Shaping a minibinder against the phosphohistidine phosphatase SixA

The starting design was a 79-residue minibinder, two helices joined by a loop, that lay against its target mainly through the second helix. The target was the phosphohistidine phosphatase SixA from Myxococcia. Every structure and outcome described here reflects a computed view of the interface, not a laboratory measurement.

Target sequence: MDLFLIRHAIAEERRAGLPDADRQLTDTGRQRFEQMVEGLERGDIRFDRVYTSPWARAVQTAELLAPVNDGKLIATEGLAHSPAPAFFASLEGQTIACVGHEPWMSDTLALLTTGEPDGTWVRFKKGAIAWLRGEPAPASMHLRALWIWKGHQRMQFA

Starting binder: MEEEEIKEIEEIIEEIDNLLEAYQKLSKSVDEDSNFNFDENNEKYQDIQQYLVEKMIQLYQEKRYLKKLIEEKKKKKKK

In silico complex, binder last:
Amino acid sequence: MDLFLIRHAIAEERRAGLPDADRQLTDTGRQRFEQMVEGLERGDIRFDRVYTSPWARAVQTAELLAPVNDGKLIATEGLAHSPAPAFFASLEGQTIACVGHEPWMSDTLALLTTGEPDGTWVRFKKGAIAWLRGEPAPASMHLRALWIWKGHQRMQFA
Amino acid sequence: MEEEEIKEIEEIIEEIDNLLEAYQKLSKSVDEDSNFNFDENNEKYQDIQQYLVEKMIQLYQEKRYLKKLIEEKKKKKKK
Repeated sequence: MDLFLIRHAIAEERRAGLPDADRQLTDTGRQRFEQMVEGLERGDIRFDRVYTSPWARAVQTAELLAPVNDGKLIATEGLAHSPAPAFFASLEGQTIACVGHEPWMSDTLALLTTGEPDGTWVRFKKGAIAWLRGEPAPASMHLRALWIWKGHQRMQFA
Repeated sequence: MEEEEIKEIEEIIEEIDNLLEAYQKLSKSVDEDSNFNFDENNEKYQDIQQYLVEKMIQLYQEKRYLKKLIEEKKKKKKK
């Protein structure tokens, strides 16, 4: 499978009276992530499924993938918290995007590529995209690319 | 004989851990350096970070392989 791990784009800051689950993307977050999606489109990357954490900022980020999504957009609680490799093995699709949160995003990349459960040595910036290929099991996936927003970024393939 | 080989493998794992620590410190330093965050150098920043992550993945994978070798040698010793 091809698995794309995506950290939600830039969201508004935490503040009193705003539930964390309801924090929205900023205008900057939307604009930067739209540019990332244009890069995916130029690289001929098409998803046959997009899964997302149910939190507002993750859902909004996943919705911006519409130009490159040929399949369903599905919100799941399994991406709100640290998913096990079995979660990814249960997903439908061959080219899949999963939108979620740190720190579990970095921990998941580390686990799937190396078998190490602690991913503090990996950093997902908001809106960053990691492309993994292989079986969704510990130490069984290869990192193809790790992309961040660069203003005029070229997407690179490994 | 087998204990000597296991000790040699454990010393290699220690060297890998030292390299991982050095790469992690370098990666953190690159992220925190304001000179790498200005727009004209974003391509350089991306290339450096991806390179560092790939090197750390390779080192962690090598460490995992070496730990499996130690386990296999211990199993043969029991048999």

Binder residues Q24, M56, I57 and Y60 gathered around the target's W121. Binder Q46 and Q61 made hydrogen bonds to the target's backbone, and binder D31 formed a salt bridge with target R123.

The first design carried I57->Y. The isoleucine had rested against target T113, T114, W121 and L143. With I57->Y in place, the binder was predicted to underperform the running best, then the starting design. No reliable pose emerged, but a bulky phenol ring may have fitted poorly among those neighbors. The mutation was dropped.

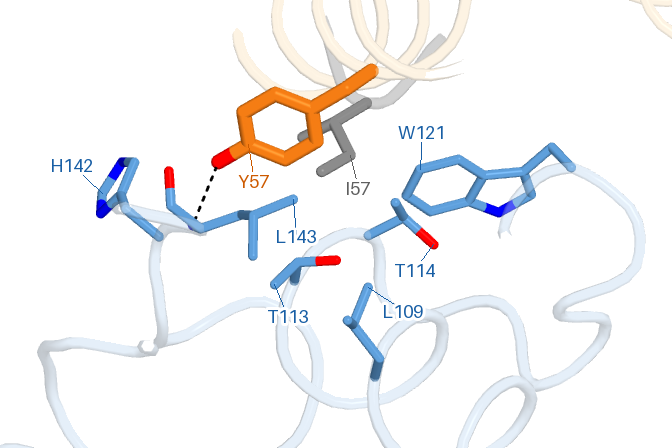
Binder I57->Y near target T113, T114, W121 and L143, with the old side chain gray, the new one orange and target residues blue. In every panel, a dashed line is a polar contact in that particular model; the text goes by what most predictions agree on, which may be fewer bonds.

The next design combined N42->L, I57->F and Q61->E. Besides the packing by I57, this involved N42, which grazed target W149, K150 and G151, and Q61, which bonded to the backbone of target T113. Relative to the running best, the set seemed in the model to strongly disfavor complex formation, and it was discarded. The binder could not be placed with confidence. Another ring at position 57 was a plausible cause, as was glutamate's inability to donate a hydrogen bond.

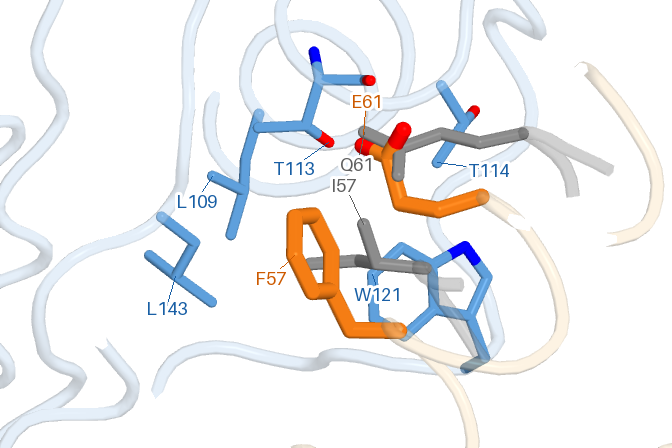
Binder I57->F and Q61->E beside target T113, T114, W121 and L143.

E43->Y replaced a glutamate that lay against target K150. In this binder, the mutation did not appreciably alter predicted binding, so E43 stayed. The tyrosine only brushed target Q153, while binder V53 gained packing with target L146 and binder Q61 with target T114. The glutamate's contact was probably dispensable, or else these gains offset its loss.

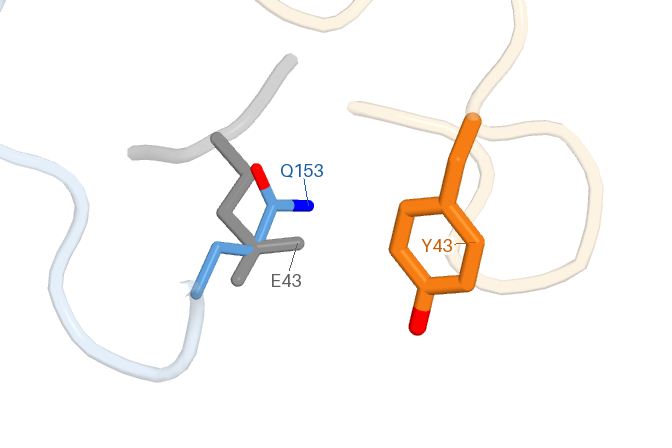
Binder E43->Y near target Q153, with the old binder laid onto the new pose.

D39->E and M56->L came together. D39, in the loop, had no lasting contact with the target, and M56 touched target W121. The variant, set against the running best, was a stronger predicted binder, and both mutations were carried forward. E39 still had no steady partner, L56 kept the tryptophan contact, and binder Q46 now reached target G151. The less flexible leucine may have made a better surface for the indole ring, although neither mutation was tested alone.

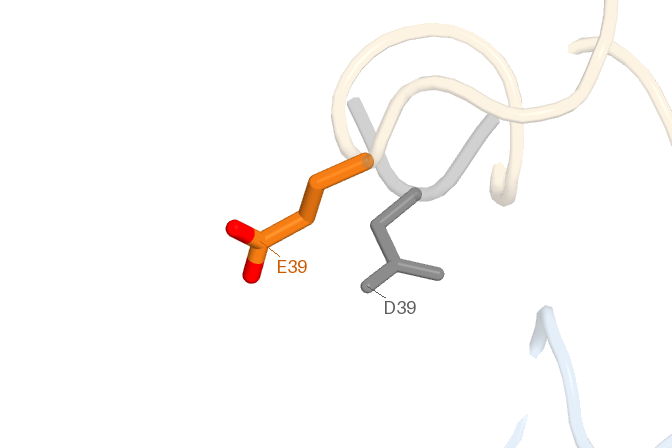
Binder D39->E, with no target residue near enough to be drawn.

The following design contained D17->N, Y60->A and R64->S. D17 had no regular partner, Y60 lay against target T114, E116 and W121, and R64 against target A139. As long as these mutations were included, the binder was expected to fall far short of the running best, and they were left behind. There was no dependable pose. Shortening two large side chains a helical turn apart may have removed too much packing at once.

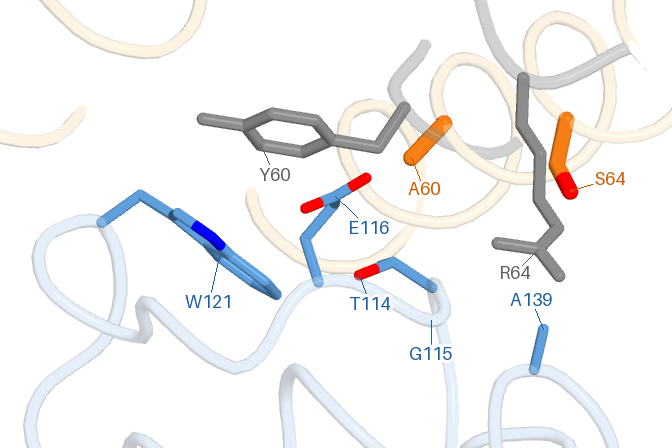
Binder Y60->A and R64->S near target T114, E116, W121 and A139.

D31->R was paired with I57->V. In the running best, D31 formed salt bridges with target R123 and K125, and I57 still sat among target T113, T114, W121 and L143. On the prediction, I'd call this pair a heavy loser for binding, and it was not kept. The model found no convincing placement. Arginine would face two positive residues and valine would fill less space, so either could have hurt.

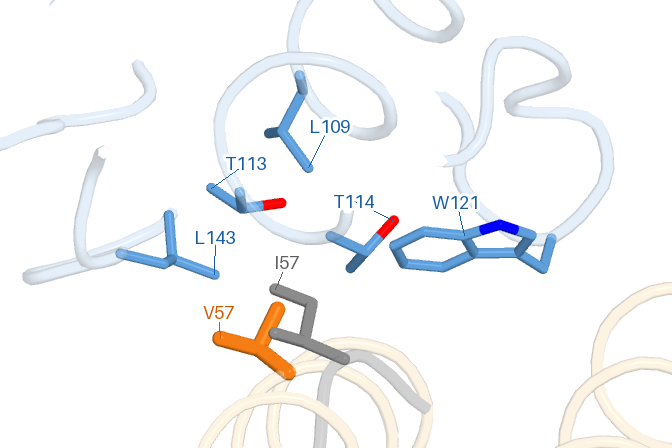
Binder I57->V among target L109, T113, T114, W121 and L143.

Another design joined N35->A, at a loop position without a stable target contact, to I57->L, in the patch beside target W121 and L143. With both in place, the modelled binder appeared to underperform the running best by a wide margin, and neither was retained. Its pose was uncertain. Leucine has the same volume as isoleucine but branches differently, so shape may have mattered, though an effect of the loop mutation could not be excluded.

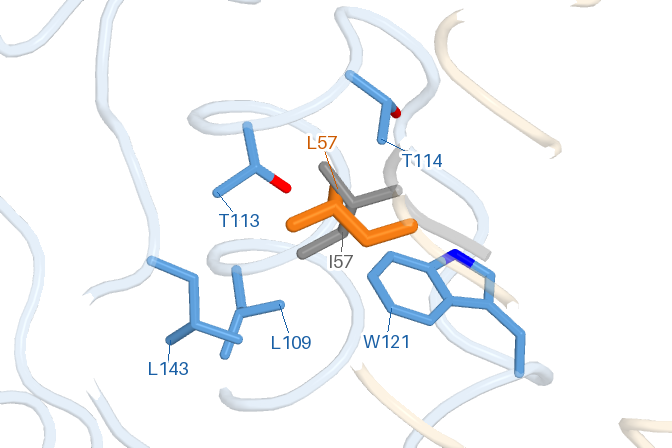
Binder I57->L among target L109, T113, T114, W121 and L143.

E54->I, L56->A and Y60->K all fell in the second helix. E54 had skimmed target L143, L56 touched target W121, and Y60 covered target T114, E116 and W121. Relative to the running best, the trio was predicted to disfavor complex formation and was set aside. I54 reached target A158, A56 still touched the tryptophan, and K60 added a salt bridge to target E116. However, the binder shifted, separating its Q24 from target W121 and breaking the bond from its Q46 to the backbone of target I148. The new contacts apparently did not repay those losses.

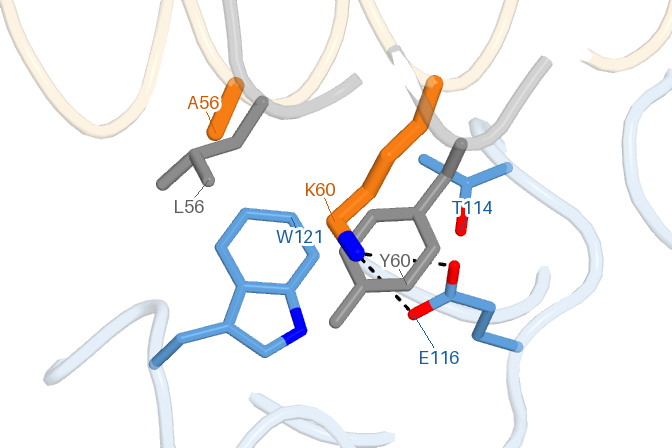
Binder Y60->K and L56->A beside target T114, E116 and W121.

D31->Q, on its own, neutralized the aspartate that paired with target R123 and K125. In this binder, the mutation boosted predicted binding and gave a new running best. Q31 hydrogen-bonded to the backbone of target T120 and W121, lay against R123, and bonded to that arginine through its own backbone. Binder K28 also engaged target T120, and binder N42 bonded to the backbone of target W149. The longer amide, able to donate hydrogen bonds, probably gained more from the target's backbone than the aspartate had from its salt bridges.

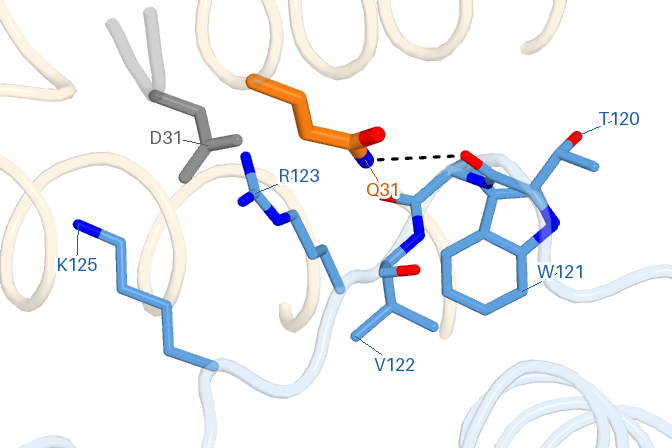
Binder D31->Q alongside target T120, W121, V122, R123 and K125.

Y45->F, Q49->M and Y60->A followed. Y45 had leaned on target K125 and I148, Q49 had touched target L146 and bonded to the backbone of R123, and Y60 had spanned target T114, E116 and W121. Set against the running best, this variant was computed to be a stronger binder, and all three mutations were adopted. F45 kept the ring's contacts, M49 made only glancing ones, and A60 touched just target T114. Binder Q31 now bonded to the backbone of target R123, perhaps taking over from Q49, while binder N37 bonded to target K125 and binder Q61 to the backbone of target M141. No single mutation could be credited, but the ring at position 60 was evidently not essential here.

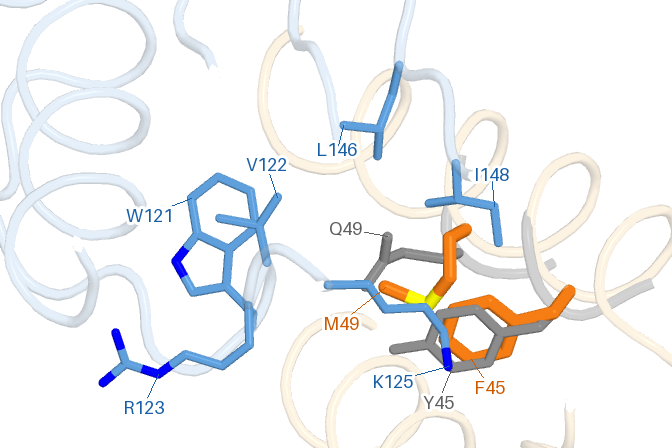
Binder Y45->F and Q49->M near target W121, R123, K125, L146 and I148.

I57->N put a polar amide in place of the isoleucine, which by now rested only on target T113. As long as it was included, the binder was expected to trail the running best badly, so I57 remained. N57 hydrogen-bonded to target H142, but the pose moved, and binder K28 and Q31 lost their bonds to target T120. Together with the earlier substitutions here, this suggested that both the nonpolar character and the shape of isoleucine helped to seat the helix.

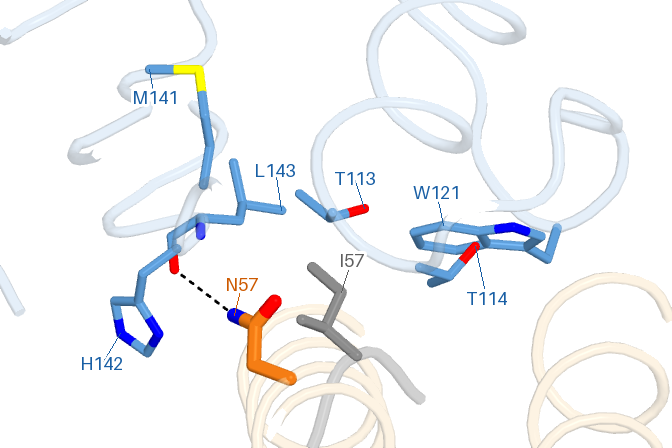
Binder I57->N near target T113, M141, H142 and L143.

E54->D shortened a side chain that made only light contact with target L143 and R144. I'd call it a major loser for predicted binding, and it was rejected. No trustworthy pose resulted, and such faint contacts did not explain so large an effect. Aspartate's lower helix propensity was one possible reason.

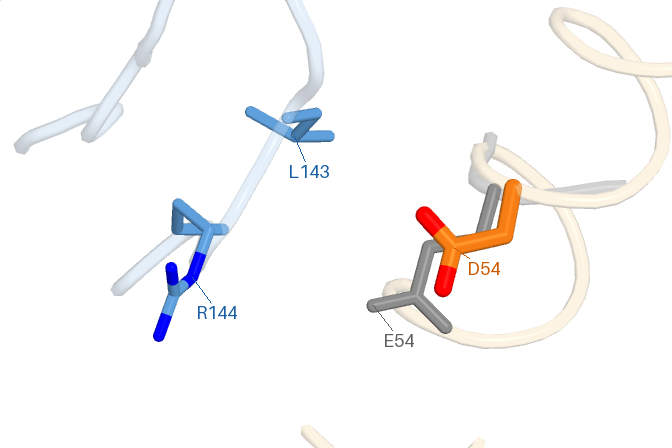
Binder E54->D beside target L143 and R144.

L20->I was combined with Q31->D. L20 had no persistent target contact, whereas Q31 bonded to the backbone of target T120, W121 and R123. With these mutations in place, the binder appeared in the model to fall well below the running best, which stood. I20 barely reached target W121, and D31 formed a salt bridge with target K125 and bonded through its own backbone to target K150. Binder K28 let go of target T120. Losing the amide's hydrogen bonds was the likelier cause, given the result of D31->Q alone.

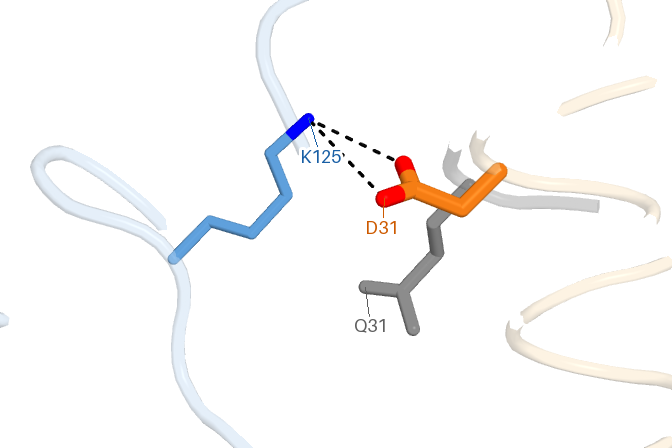
Binder Q31->D near target K125, with the old binder laid onto the new pose.

S27->E, Q31->D and N37->D introduced three acids. S27 had bonded to the backbone of target W121, Q31 to the same stretch of backbone, and N37 to target K125. Relative to the running best, the combination was computed to disfavor complex formation sharply, and it was dropped. In a shifted pose, E27 and D31 both paired with target K125, D37 grazed target K150, and binder E39 lost a salt bridge to target R32. Charge pairing again seemed a poor substitute for the earlier hydrogen bonds.

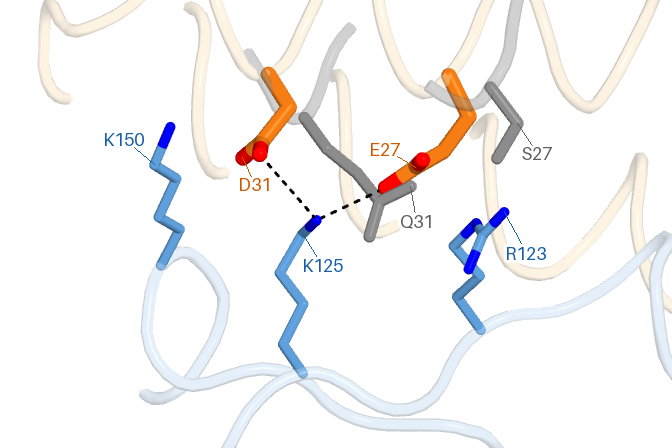
Binder Q31->D and S27->E near target R123, K125 and K150, with the old binder laid onto the new pose.

Q31->K placed a positive charge where glutamine had held the backbone of target T120, W121 and R123. In this binder, it greatly reduced predicted binding, and Q31 was kept. The model settled on no clear pose. Lysine probably could not reproduce the amide's bonding geometry, and target R123 and K125 may have repelled it.

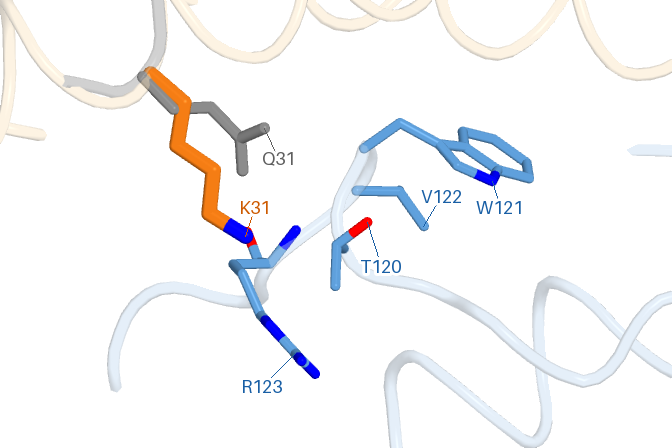
Binder Q31->K by target T120, W121, V122 and R123, with the variant laid onto the earlier design's pose.

S27->E next appeared with R64->A. The serine had nestled against target W121 and bonded to its backbone, and the arginine had touched target A139. The variant, set against the running best, was a far weaker predicted binder and was discarded. It gave no reliable contacts to inspect. Losing either the hydroxyl or the arginine's packing could have been responsible, since neither position had been changed alone.

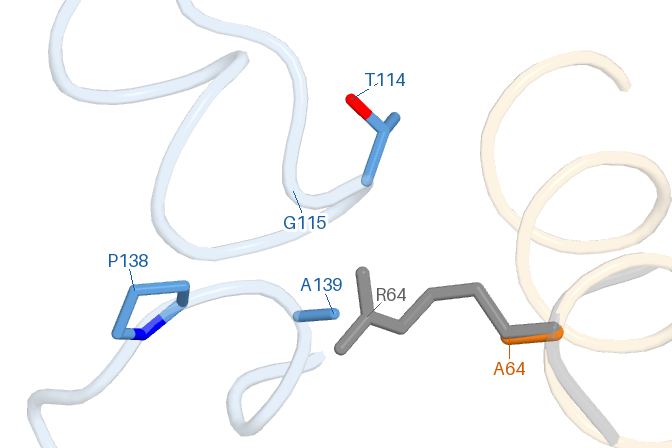
Binder R64->A near target T114, G115, P138 and A139, with the variant laid onto the earlier design's pose.

N42->V came with the reversion L56->M. N42 had lain against target I148 and K150 and bonded to the backbone of W149, while L56 touched target W121. As long as this pair was included, the binder was expected to underperform the running best severely, so neither was taken up. V42 met target Q153 instead, M56 stayed on the tryptophan, and binder K28 and Q31 lost their bonds to target T120. Valine's side chain cannot hydrogen-bond, which may have loosened the interface, but the methionine may also have contributed.

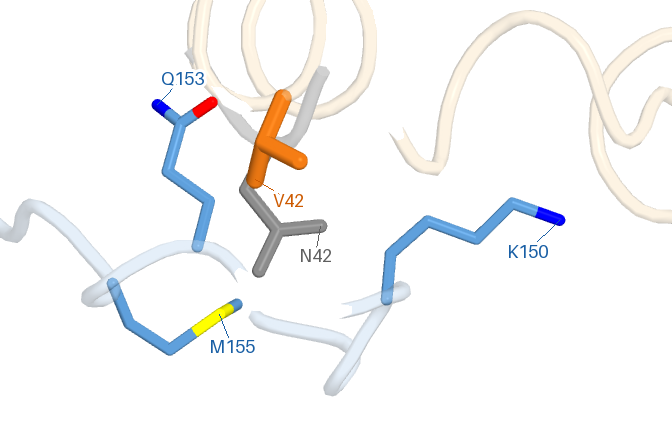
Binder N42->V near target K150, Q153 and M155, with the old binder laid onto the new pose.

Q31->D was then tried with V53->T, changing the backbone-binding glutamine and a valine set against target W121, V122 and L143. Going by the prediction, I'd call the pair a loser for binding by a large margin, and the running best was unchanged. D31 paired with target R123 and K125, T53 retained only target L143, and the pose shifted, costing binder S27 and K28 their hydrogen bonds. A hydroxyl in a nonpolar patch may have compounded the loss of the amide.

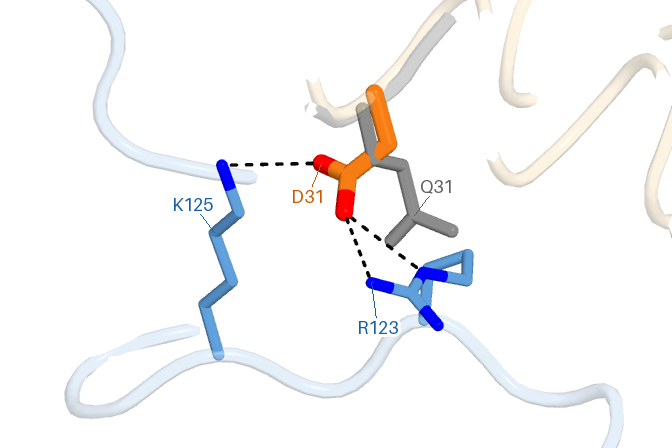
Binder Q31->D near target R123 and K125, with the old binder laid onto the new pose.

The best design overall carried D31->Q, D39->E, Y45->F, Q49->M, M56->L and Y60->A. It was predicted to bind far better than the starting design, and its interface was modelled with confidence.

Final binder: MEEEEIKEIEEIIEEIDNLLEAYQKLSKSVQEDSNFNFEENNEKFQDIMQYLVEKLIQLAQEKRYLKKLIEEKKKKKKK

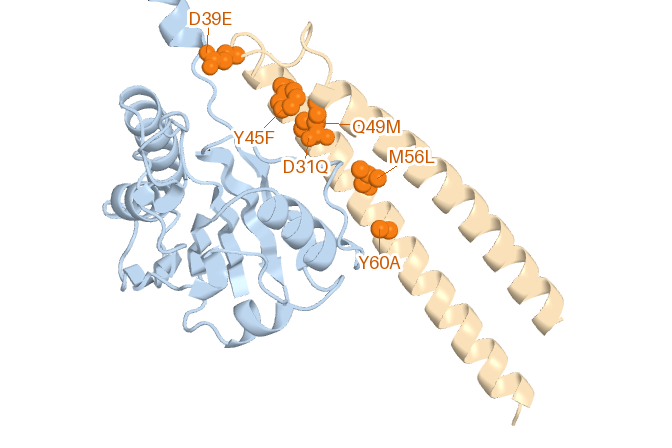
The whole final complex, with the target pale blue, the binder pale orange and the side chains that differ from the start as orange spheres.

Taken together, the predictions favored a binder that hydrogen-bonded to the target's backbone through neutral polar side chains. The clearest case was glutamine at binder position 31, facing target T120, W121 and R123. Binder S27, N42, Q46 and Q61 made similar bonds, although their contributions were not isolated. Around target W121, L143 and T113, the favored binder residues were aliphatic: V53, L56 and especially I57. The best design also set F45 against target K125 and I148, K28 against target T120 and R64 against target A139, while alanine sufficed at binder position 60.

The predictions argued against a charge of either sign at binder position 31, an aromatic or polar residue at 57, and aspartate at 54. Even valine and leucine at 57 fared poorly, though only in the company of other mutations. New salt bridges did not rescue predicted binding in designs that gave up established hydrogen bonds to the target's backbone.